Antibody substitutions against a DUF1330 protein

The target is a DUF1330 domain-containing protein from Pseudomonadota.

Target sequence: MKGYLVLDFSITDFNVFKEYIEKIPQFIHQHGGKYIVQGVVPETMEGDWSPERLVILEFPSPEKAKAFLKDPDAQPLFAIRHDSTKSQLILLKDATRALQYYRDQPVT

Starting Fv, numbered sequentially along each chain: VH: QVQLVQSGAEVKKPGASVKVSCKAFGYTFTSDVMHWVRQAPGQGLEWVGWIYPKAGTSNYAQKFQGRVTMTRDTSISTAYMELSRLRSDDTAVYYCARKQFLIFGLDIWGQGTMVTVSS VL: DIQMTQSPSSVSASVGDRVTIACRASESIDNKLNWYQQRPGKAPQLLIYAASNLQSGVPSRFSGSGSGTDFTLTINSLQPEDFATYYCQQHYVLPATFGGGTKLEIK

Modelled complex:
Amino acid sequence: MKGYLVLDFSITDFNVFKEYIEKIPQFIHQHGGKYIVQGVVPETMEGDWSPERLVILEFPSPEKAKAFLKDPDAQPLFAIRHDSTKSQLILLKDATRALQYYRDQPVT
Amino acid sequence: QVQLVQSGAEVKKPGASVKVSCKAFGYTFTSDVMHWVRQAPGQGLEWVGWIYPKAGTSNYAQKFQGRVTMTRDTSISTAYMELSRLRSDDTAVYYCARKQFLIFGLDIWGQGTMVTVSS
Amino acid sequence: DIQMTQSPSSVSASVGDRVTIACRASESIDNKLNWYQQRPGKAPQLLIYAASNLQSGVPSRFSGSGSGTDFTLTINSLQPEDFATYYCQQHYVLPATFGGGTKLEIK
Repeated sequence: MKGYLVLDFSITDFNVFKEYIEKIPQFIHQHGGKYIVQGVVPETMEGDWSPERLVILEFPSPEKAKAFLKDPDAQPLFAIRHDSTKSQLILLKDATRALQYYRDQPVT
Repeated sequence: QVQLVQSGAEVKKPGASVKVSCKAFGYTFTSDVMHWVRQAPGQGLEWVGWIYPKAGTSNYAQKFQGRVTMTRDTSISTAYMELSRLRSDDTAVYYCARKQFLIFGLDIWGQGTMVTVSS
Repeated sequence: DIQMTQSPSSVSASVGDRVTIACRASESIDNKLNWYQQRPGKAPQLLIYAASNLQSGVPSRFSGSGSGTDFTLTINSLQPEDFATYYCQQHYVLPATFGGGTKLEIK
């Protein structure tokens, strides 16, 4: 089913990072991806997690999301992001199945 | 017109280093990625790596890792490839080639630089 | 690394002939396959990208097809200027490996 990339990042060099923002959308599109959340400053509602900015990308499948990350033609742009941010990136797959798994947990 | 012009032929001894230049004309040097490809005499093409002139970041084929360095000078629209600890099997024509982000291939090539490594 | 195997290594043909050159990847590369033409003593030139798309300025007698592991370059109605060596290249993973080349000789 759908695959989601979640990028938690803080910008350390905006002038360098700007190149990534300008050019990466074409590669997202080429792999069938789209922005769900585009660099928003989240509000912490519980706990200590306080990301500076989040991006959420949706892809037609987890395989498409992984193909995007491995695209050799995009690697120069990923290098730009790595050099101009402190960032962490995770893949969420089969979000519907993940919800179904958690619904069976006992309330304590 | 869009053109890549490389430095002249080099003759080196084993163990030496060589630095090949590639000057860009007719396009914005920092907008595109520069690849380096080599071709030994009578042989096929071998990918060496790329440099992204905007940021100076690069990626090398594993067989060249530790011996190749790619740099650029954006003020003169010039990319460089330096190969150290030369061996006789490094004898080849070295090409620079442009890769645009919108085009999926190496669309503009330099004329090539012959590097001969002989004892 | 992904190995790219071209066949034949050379072919002789006459002007007007149809020629087909094959390229096989050691594992699936989707459509991430380029074709280059190299005339004697010259730098390579891009012919085809994404397996089947002609680069601007390339004559329509050239065509590419295939996906996954098996790809072909076809030249319809061969011309004298088509005397060259042809290379495929994958860019699905780094290093962006090339095939061994196919030398086309015009009779």

Nothing here is measured: all structures and effects on binding are computed predictions.

Round 1. VH W50 rests against target Q75 and P76, while VH L102 grazes target Q26. Following VH W50L/L102I, how does binding compare with the starting design?

Prediction: It binds far worse, and the start remains the current lead. No reliable pose emerges. Leucine may be too small to replace the broad tryptophan ring, though L102I could also contribute.

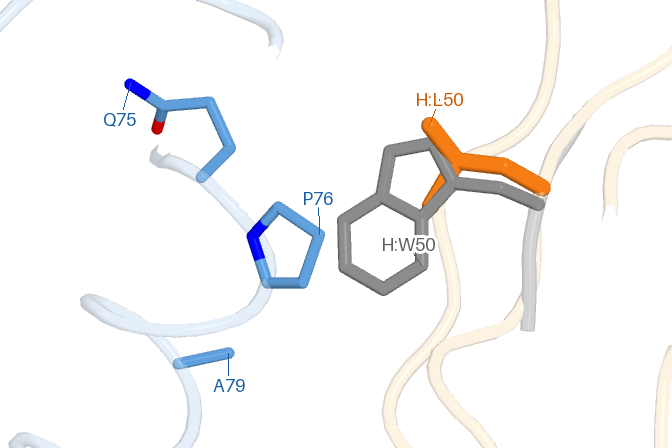
VH W50L overlaid on the starting pose near target Q75, P76 and A79, with the old side chain gray, the new orange and target residues blue. In every panel, a dashed line is a polar contact in that particular model; the text follows the consensus of the predictions, so the two can differ.

Round 2. VH Y52 hydrogen-bonds to target E19 and contacts P76 and I80; VH F104 meets target Q30. Would you expect VH Y52K/F104W to destabilise the complex?

Prediction: Yes, probably severely. The binder cannot be placed confidently. Lysine could complement E19's charge, but plausibly cannot replace a ring against proline and isoleucine. The bulkier W104 may share responsibility.

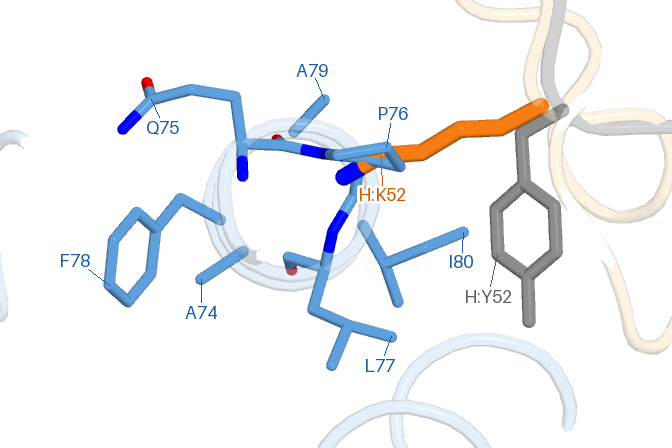
VH Y52K overlaid on the lead's pose near target P76 and I80.

Round 3. VH K54 forms a salt bridge with target E19, and VL Y92 brushes target K70 and P72. Does the VH K54D/VL Y92V variant lose affinity?

Prediction: Yes, much affinity is lost, and the pose is uncertain. Aspartate would turn attraction to E19 into repulsion, a reasonable explanation that this pair does not isolate.

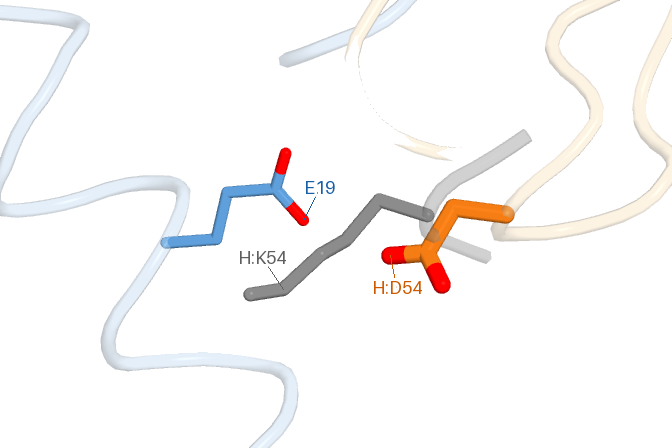
VH K54D beside target E19.

Round 4. The VH S31 backbone hydrogen-bonds to target K23, while VH Y52 spans target E19, P76 and I80. After VH S31Q/Y52R, how well does the antibody bind?

Prediction: Probably far less well, with no dependable pose. Arginine has a flat end, but its charge may suit the nonpolar P76 and I80 poorly.

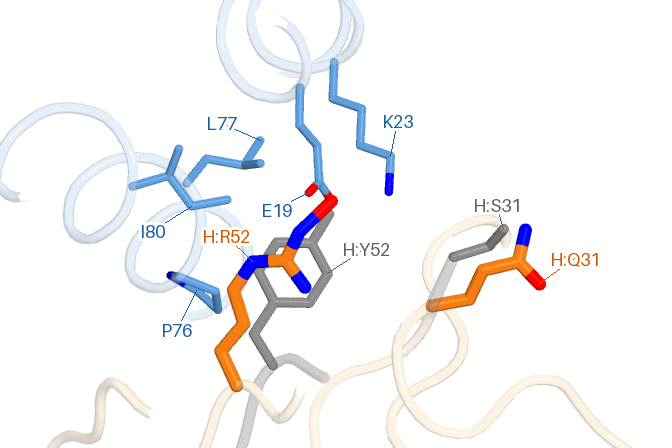
VH S31Q/Y52R with target E19, K23, P76 and I80.

Round 5. VH T57 lies against target A79, and VL Y92 skims target K70 and P72. Following VH T57I/VL Y92F, how does binding compare with the current lead?

Prediction: It binds comparably, so the lead stands. I57 reaches target D83 as well as A79, F92 keeps its faint contacts, and VH S31 loses its backbone bond. These small changes may cancel.

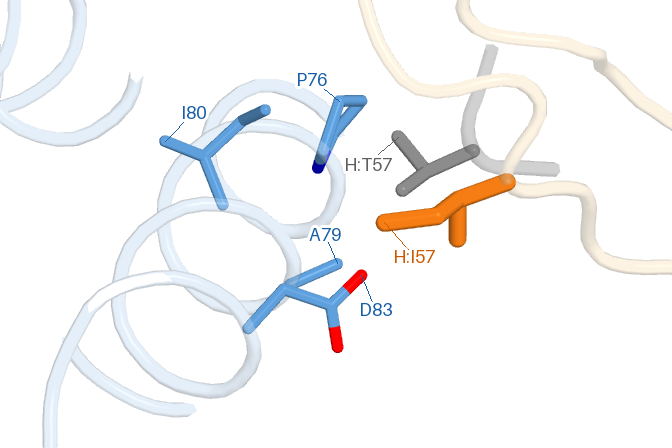
VH T57I with target P76, A79 and D83.

Round 6. VH F101 nestles against target K23, F27, P76 and L77, and VH Y52 covers target E19, P76 and I80. Would you expect VH Y52N/F101Q to destabilise the complex?

Prediction: Yes, it is likely much less stable, and no convincing arrangement appears. Replacing both rings with polar amides probably strips away hydrophobic packing around P76.

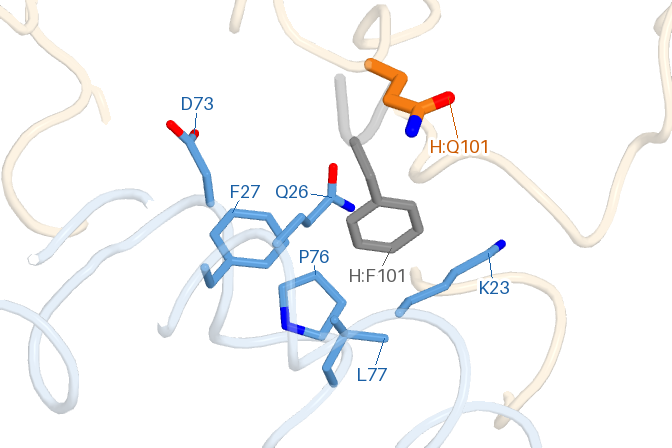
VH F101Q overlaid on the lead's pose near target K23, F27, P76 and L77.

Round 7. VH T57 contacts target A79, while VH L102 only just reaches target Q26. Does the VH T57V/L102K variant lose affinity?

Prediction: No, it gains affinity and becomes the current lead. V57 still meets A79 and K102 grazes Q26, so contacts alone do not explain the gain. Valine may suit alanine's methyl group better, or lysine a polar edge.

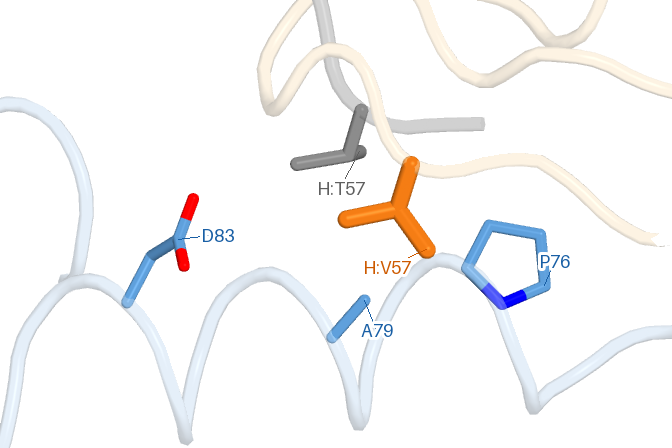
VH T57V with target P76, A79 and D83.

Round 8. In CDR-L3, VL V93 brushes target P72 and VL A96 has no lasting target contact. After VL V93E/A96F, how well does the antibody bind?

Prediction: Probably better than before, and both substitutions are kept. F96 settles against P72, E93 only brushes it, and VH F104 gains contact with target D73. Aromatic packing against proline is a plausible cause, although E93 may help.

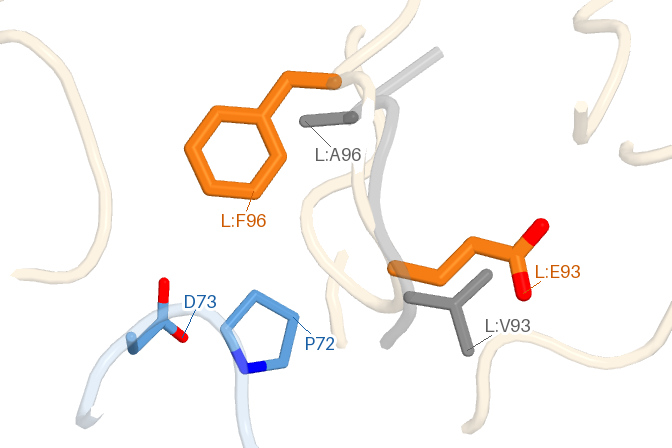
VL V93E/A96F with target P72 and D73.

Round 9. VH S31 bonds to target K23 through its backbone. VH Y52 bonds to target E19 and now touches L77 alongside P76 and I80. Following VH S31K/Y52I, how does binding compare with the current lead?

Prediction: It binds far worse. K31 keeps the backbone bond, but I52 holds only P76 and I80. Losing E19 and L77 suggests that hydrophobicity alone is insufficient here, though K31 might also repel K23.

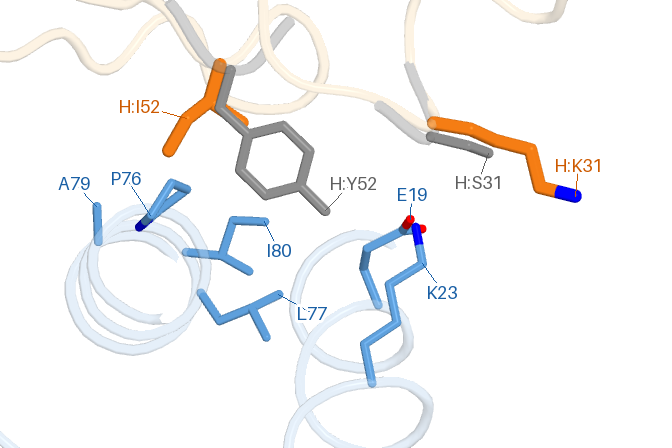
VH S31K/Y52I with target E19, K23, P76, L77 and I80.

Round 10. VH W50 covers target Q75 and P76, next to VH Y52 on target E19, P76, L77 and I80. Would you expect VH W50L/Y52K to destabilise the complex?

Prediction: Yes, probably greatly, leaving no trustworthy pose. The lead's improvements apparently cannot compensate for removing both CDR-H2 rings from this target helix.

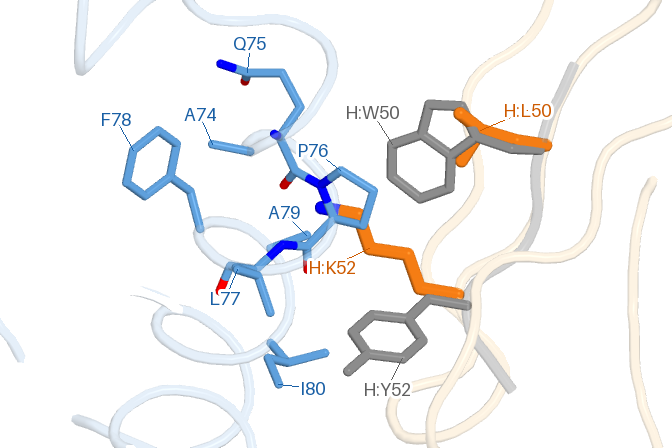
VH W50L/Y52K overlaid on the lead's pose along target A74 to I80.

Round 11. VH S31 has its backbone bond to target K23, and VH F104 now rests on target F27 and D73. Does the VH S31Y/F104Y variant lose affinity?

Prediction: No, affinity is preserved, and the lead is unchanged. Those contacts persist, Y104 adds hydrogen bonds to target Q26 and Q30, and VH K54 regains its bridge to target E19. The new bonds may merely repay the cost of displacing water.

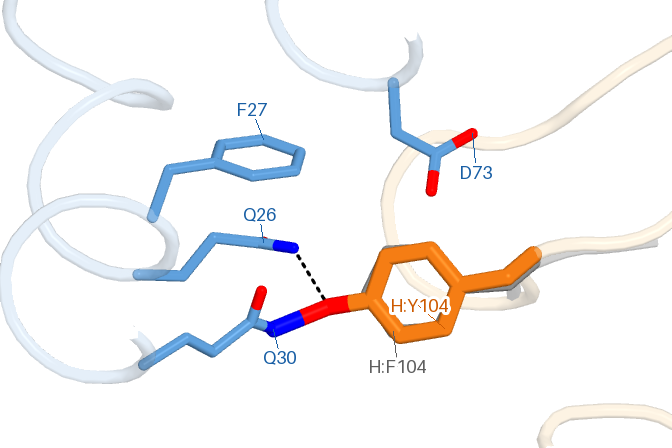
VH F104Y with target Q26, F27, Q30 and D73.

Round 12. VH A55 lightly touches target V16, I80 and D83, while VL F96 sits on target P72. After VH A55R/VL F96W, how well does the antibody bind?

Prediction: Probably about as well as before, so neither is kept. R55 contacts V16 and I80 and bridges to target E19, while W96 retains P72. Losses may offset this: VH S31 releases target K23, VH Y52 leaves target L77, and VH K54 approaches K23's like charge.

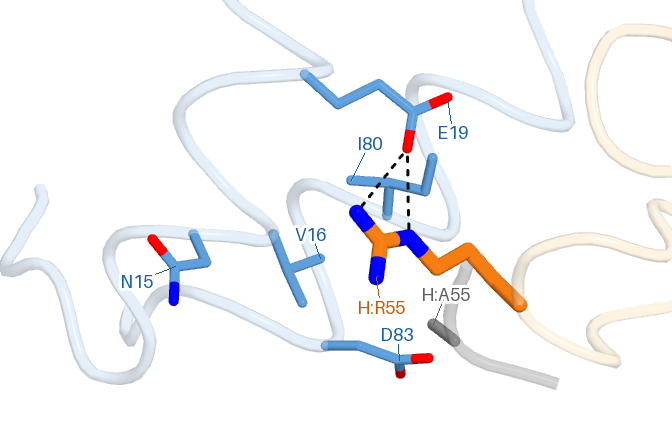
VH A55R with target V16, E19, I80 and D83.

Round 13. VH Y52 hydrogen-bonds to target E19 while covering P76, L77 and I80; VH V57 meets target A79. Following VH Y52W/V57A, how does binding compare with the current lead?

Prediction: It binds worse. W52 preserves the packing without the hydrogen bond, A57 scarcely reaches A79, and VH S31 loses its backbone bond. Either substitution could be responsible. Keeping a ring may explain why the drop is milder than with other Y52 replacements.

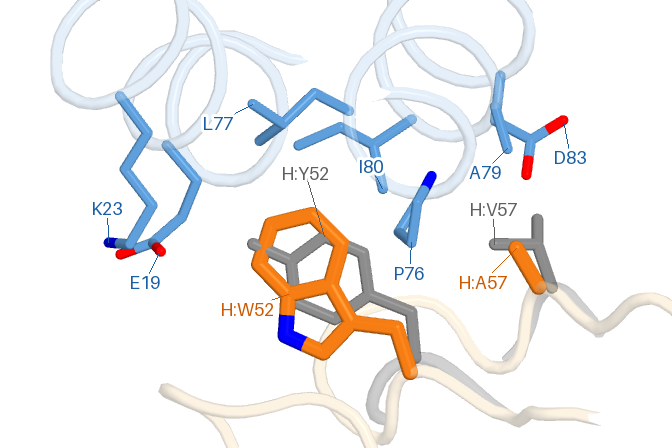
VH Y52W/V57A with target E19, P76, L77, A79 and I80.

Round 14. VH A55 skims target V16, I80 and D83, and VL Y92 grazes target P72. Would you expect VH A55L/VL Y92F to destabilise the complex?

Prediction: Yes, it is likely destabilised. L55 presses against I80 and D83, F92 still grazes P72, and VH Y52 loses target L77. Since Y92F was tolerated in round 5, albeit in another background, suspicion falls on placing greasy leucine against charged D83.

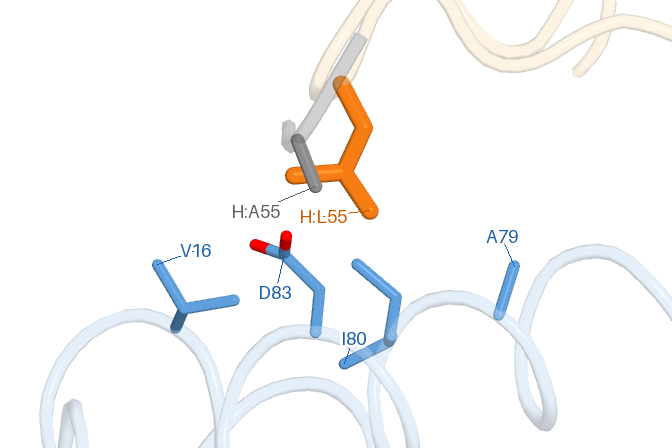
VH A55L with target V16, I80 and D83.

Round 15. VH K99 forms a salt bridge with target D73, and VL E93 brushes target P72. Does the VH K99Q/VL E93D variant lose affinity?

Prediction: No, affinity is preserved, and the lead stays. Q99 makes no stable contact, D93 still brushes P72, and VH Y52 gains a hydrogen bond to target K23. The bridge may be worth little, or the new bond may compensate.

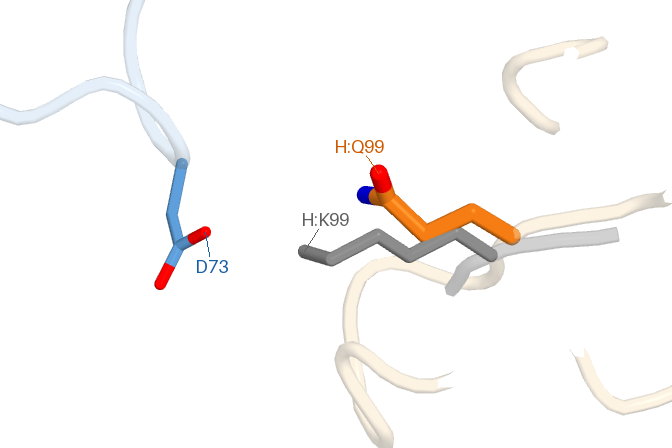
VH K99Q beside target D73.

Round 16. VH S58 has no persistent target contact, whereas VL H91 touches and hydrogen-bonds to target D73. After VH S58T/VL H91E, how well does the antibody bind?

Prediction: Probably better than before, making this the current lead. T58 makes no steady contact, and E91 puts a negative charge near D73, so local contacts do not explain the gain. A shift elsewhere might: VH Y52 bonds to target K23 and VH K54 bridges to target E19, although VH S31, V33 and Y52 each lose a contact.

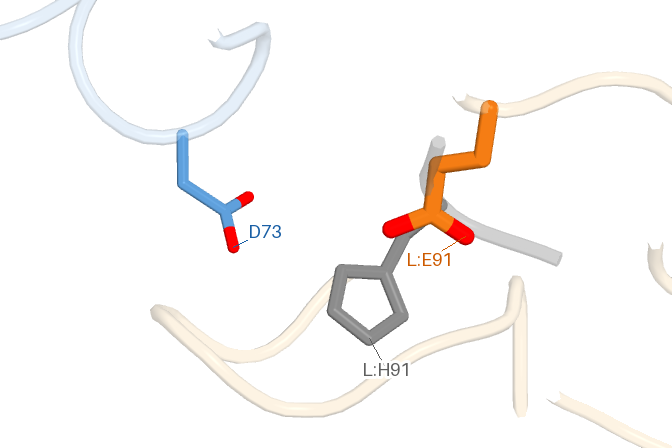
VL H91E beside target D73.

Round 17. VH A55 now lies against target I80, and VL F96 against target P72. Following VH A55S/VL F96Y, how does binding compare with the current lead?

Prediction: It binds worse. Both contacts survive, leaving the cause unclear. Each substitution adds a hydroxyl near a nonpolar residue, and burying either without a partner could be costly.

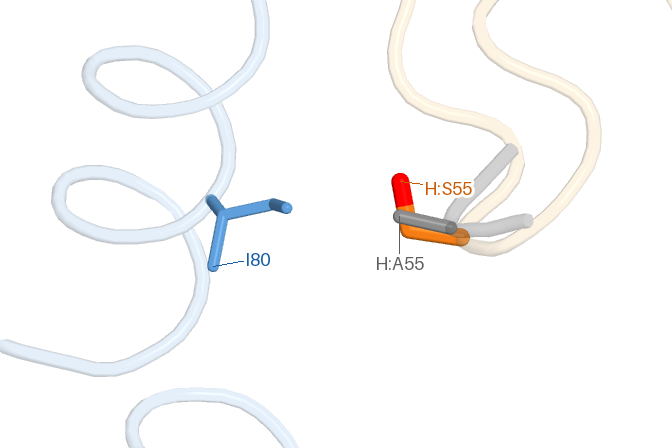
VH A55S beside target I80.

The best design comes from round 16. It carries VH T57V/S58T/L102K and VL H91E/V93E/A96F, has a confidently modelled interface, and is predicted to bind far better than the start.

Final sequence: VH: QVQLVQSGAEVKKPGASVKVSCKAFGYTFTSDVMHWVRQAPGQGLEWVGWIYPKAGVTNYAQKFQGRVTMTRDTSISTAYMELSRLRSDDTAVYYCARKQFKIFGLDIWGQGTMVTVSS VL: DIQMTQSPSSVSASVGDRVTIACRASESIDNKLNWYQQRPGKAPQLLIYAASNLQSGVPSRFSGSGSGTDFTLTINSLQPEDFATYYCQQEYELPFTFGGGTKLEIK

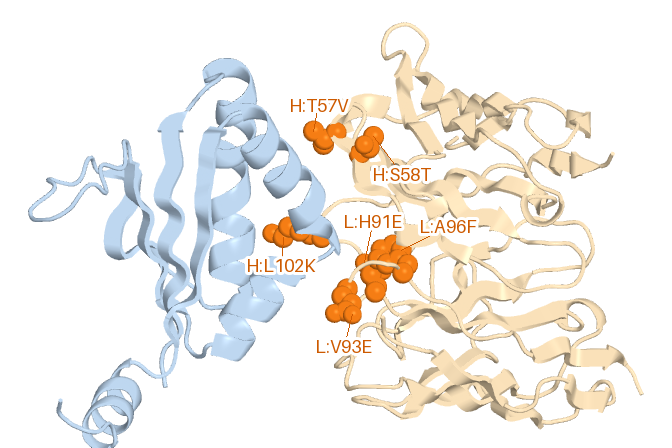
The final complex, with the target pale blue, the binder pale orange and side chains that differ from the start as orange spheres.

The predictions favor aromatic cover over the target's helical surface from P72 to I80. VH W50, Y52 and F101 gather around target P76, while VL L94 and F96 meet target P72. Tyrosine appears best at VH 52, combining a ring with hydrogen bonds to target E19 and K23. Compact, nonpolar VH A55 and V57 suit the patch at target A79 and I80.

Polar contacts surround this core. In the final model, VH K54 pairs with target E19, VL E93 with target K70, and VH K102 hydrogen-bonds to target Q26. The bridge from VH K99 to target D73 looks dispensable, and VL E91 is no general argument for pairing like charges.

Because substitutions came in pairs, individual preferences remain inferences. The predictions argue against removing the rings at VH 50, 52 and 101, reversing the charge at VH 54, placing leucine at VH 55, or adding hydroxyls at VH 55 and VL 96 together.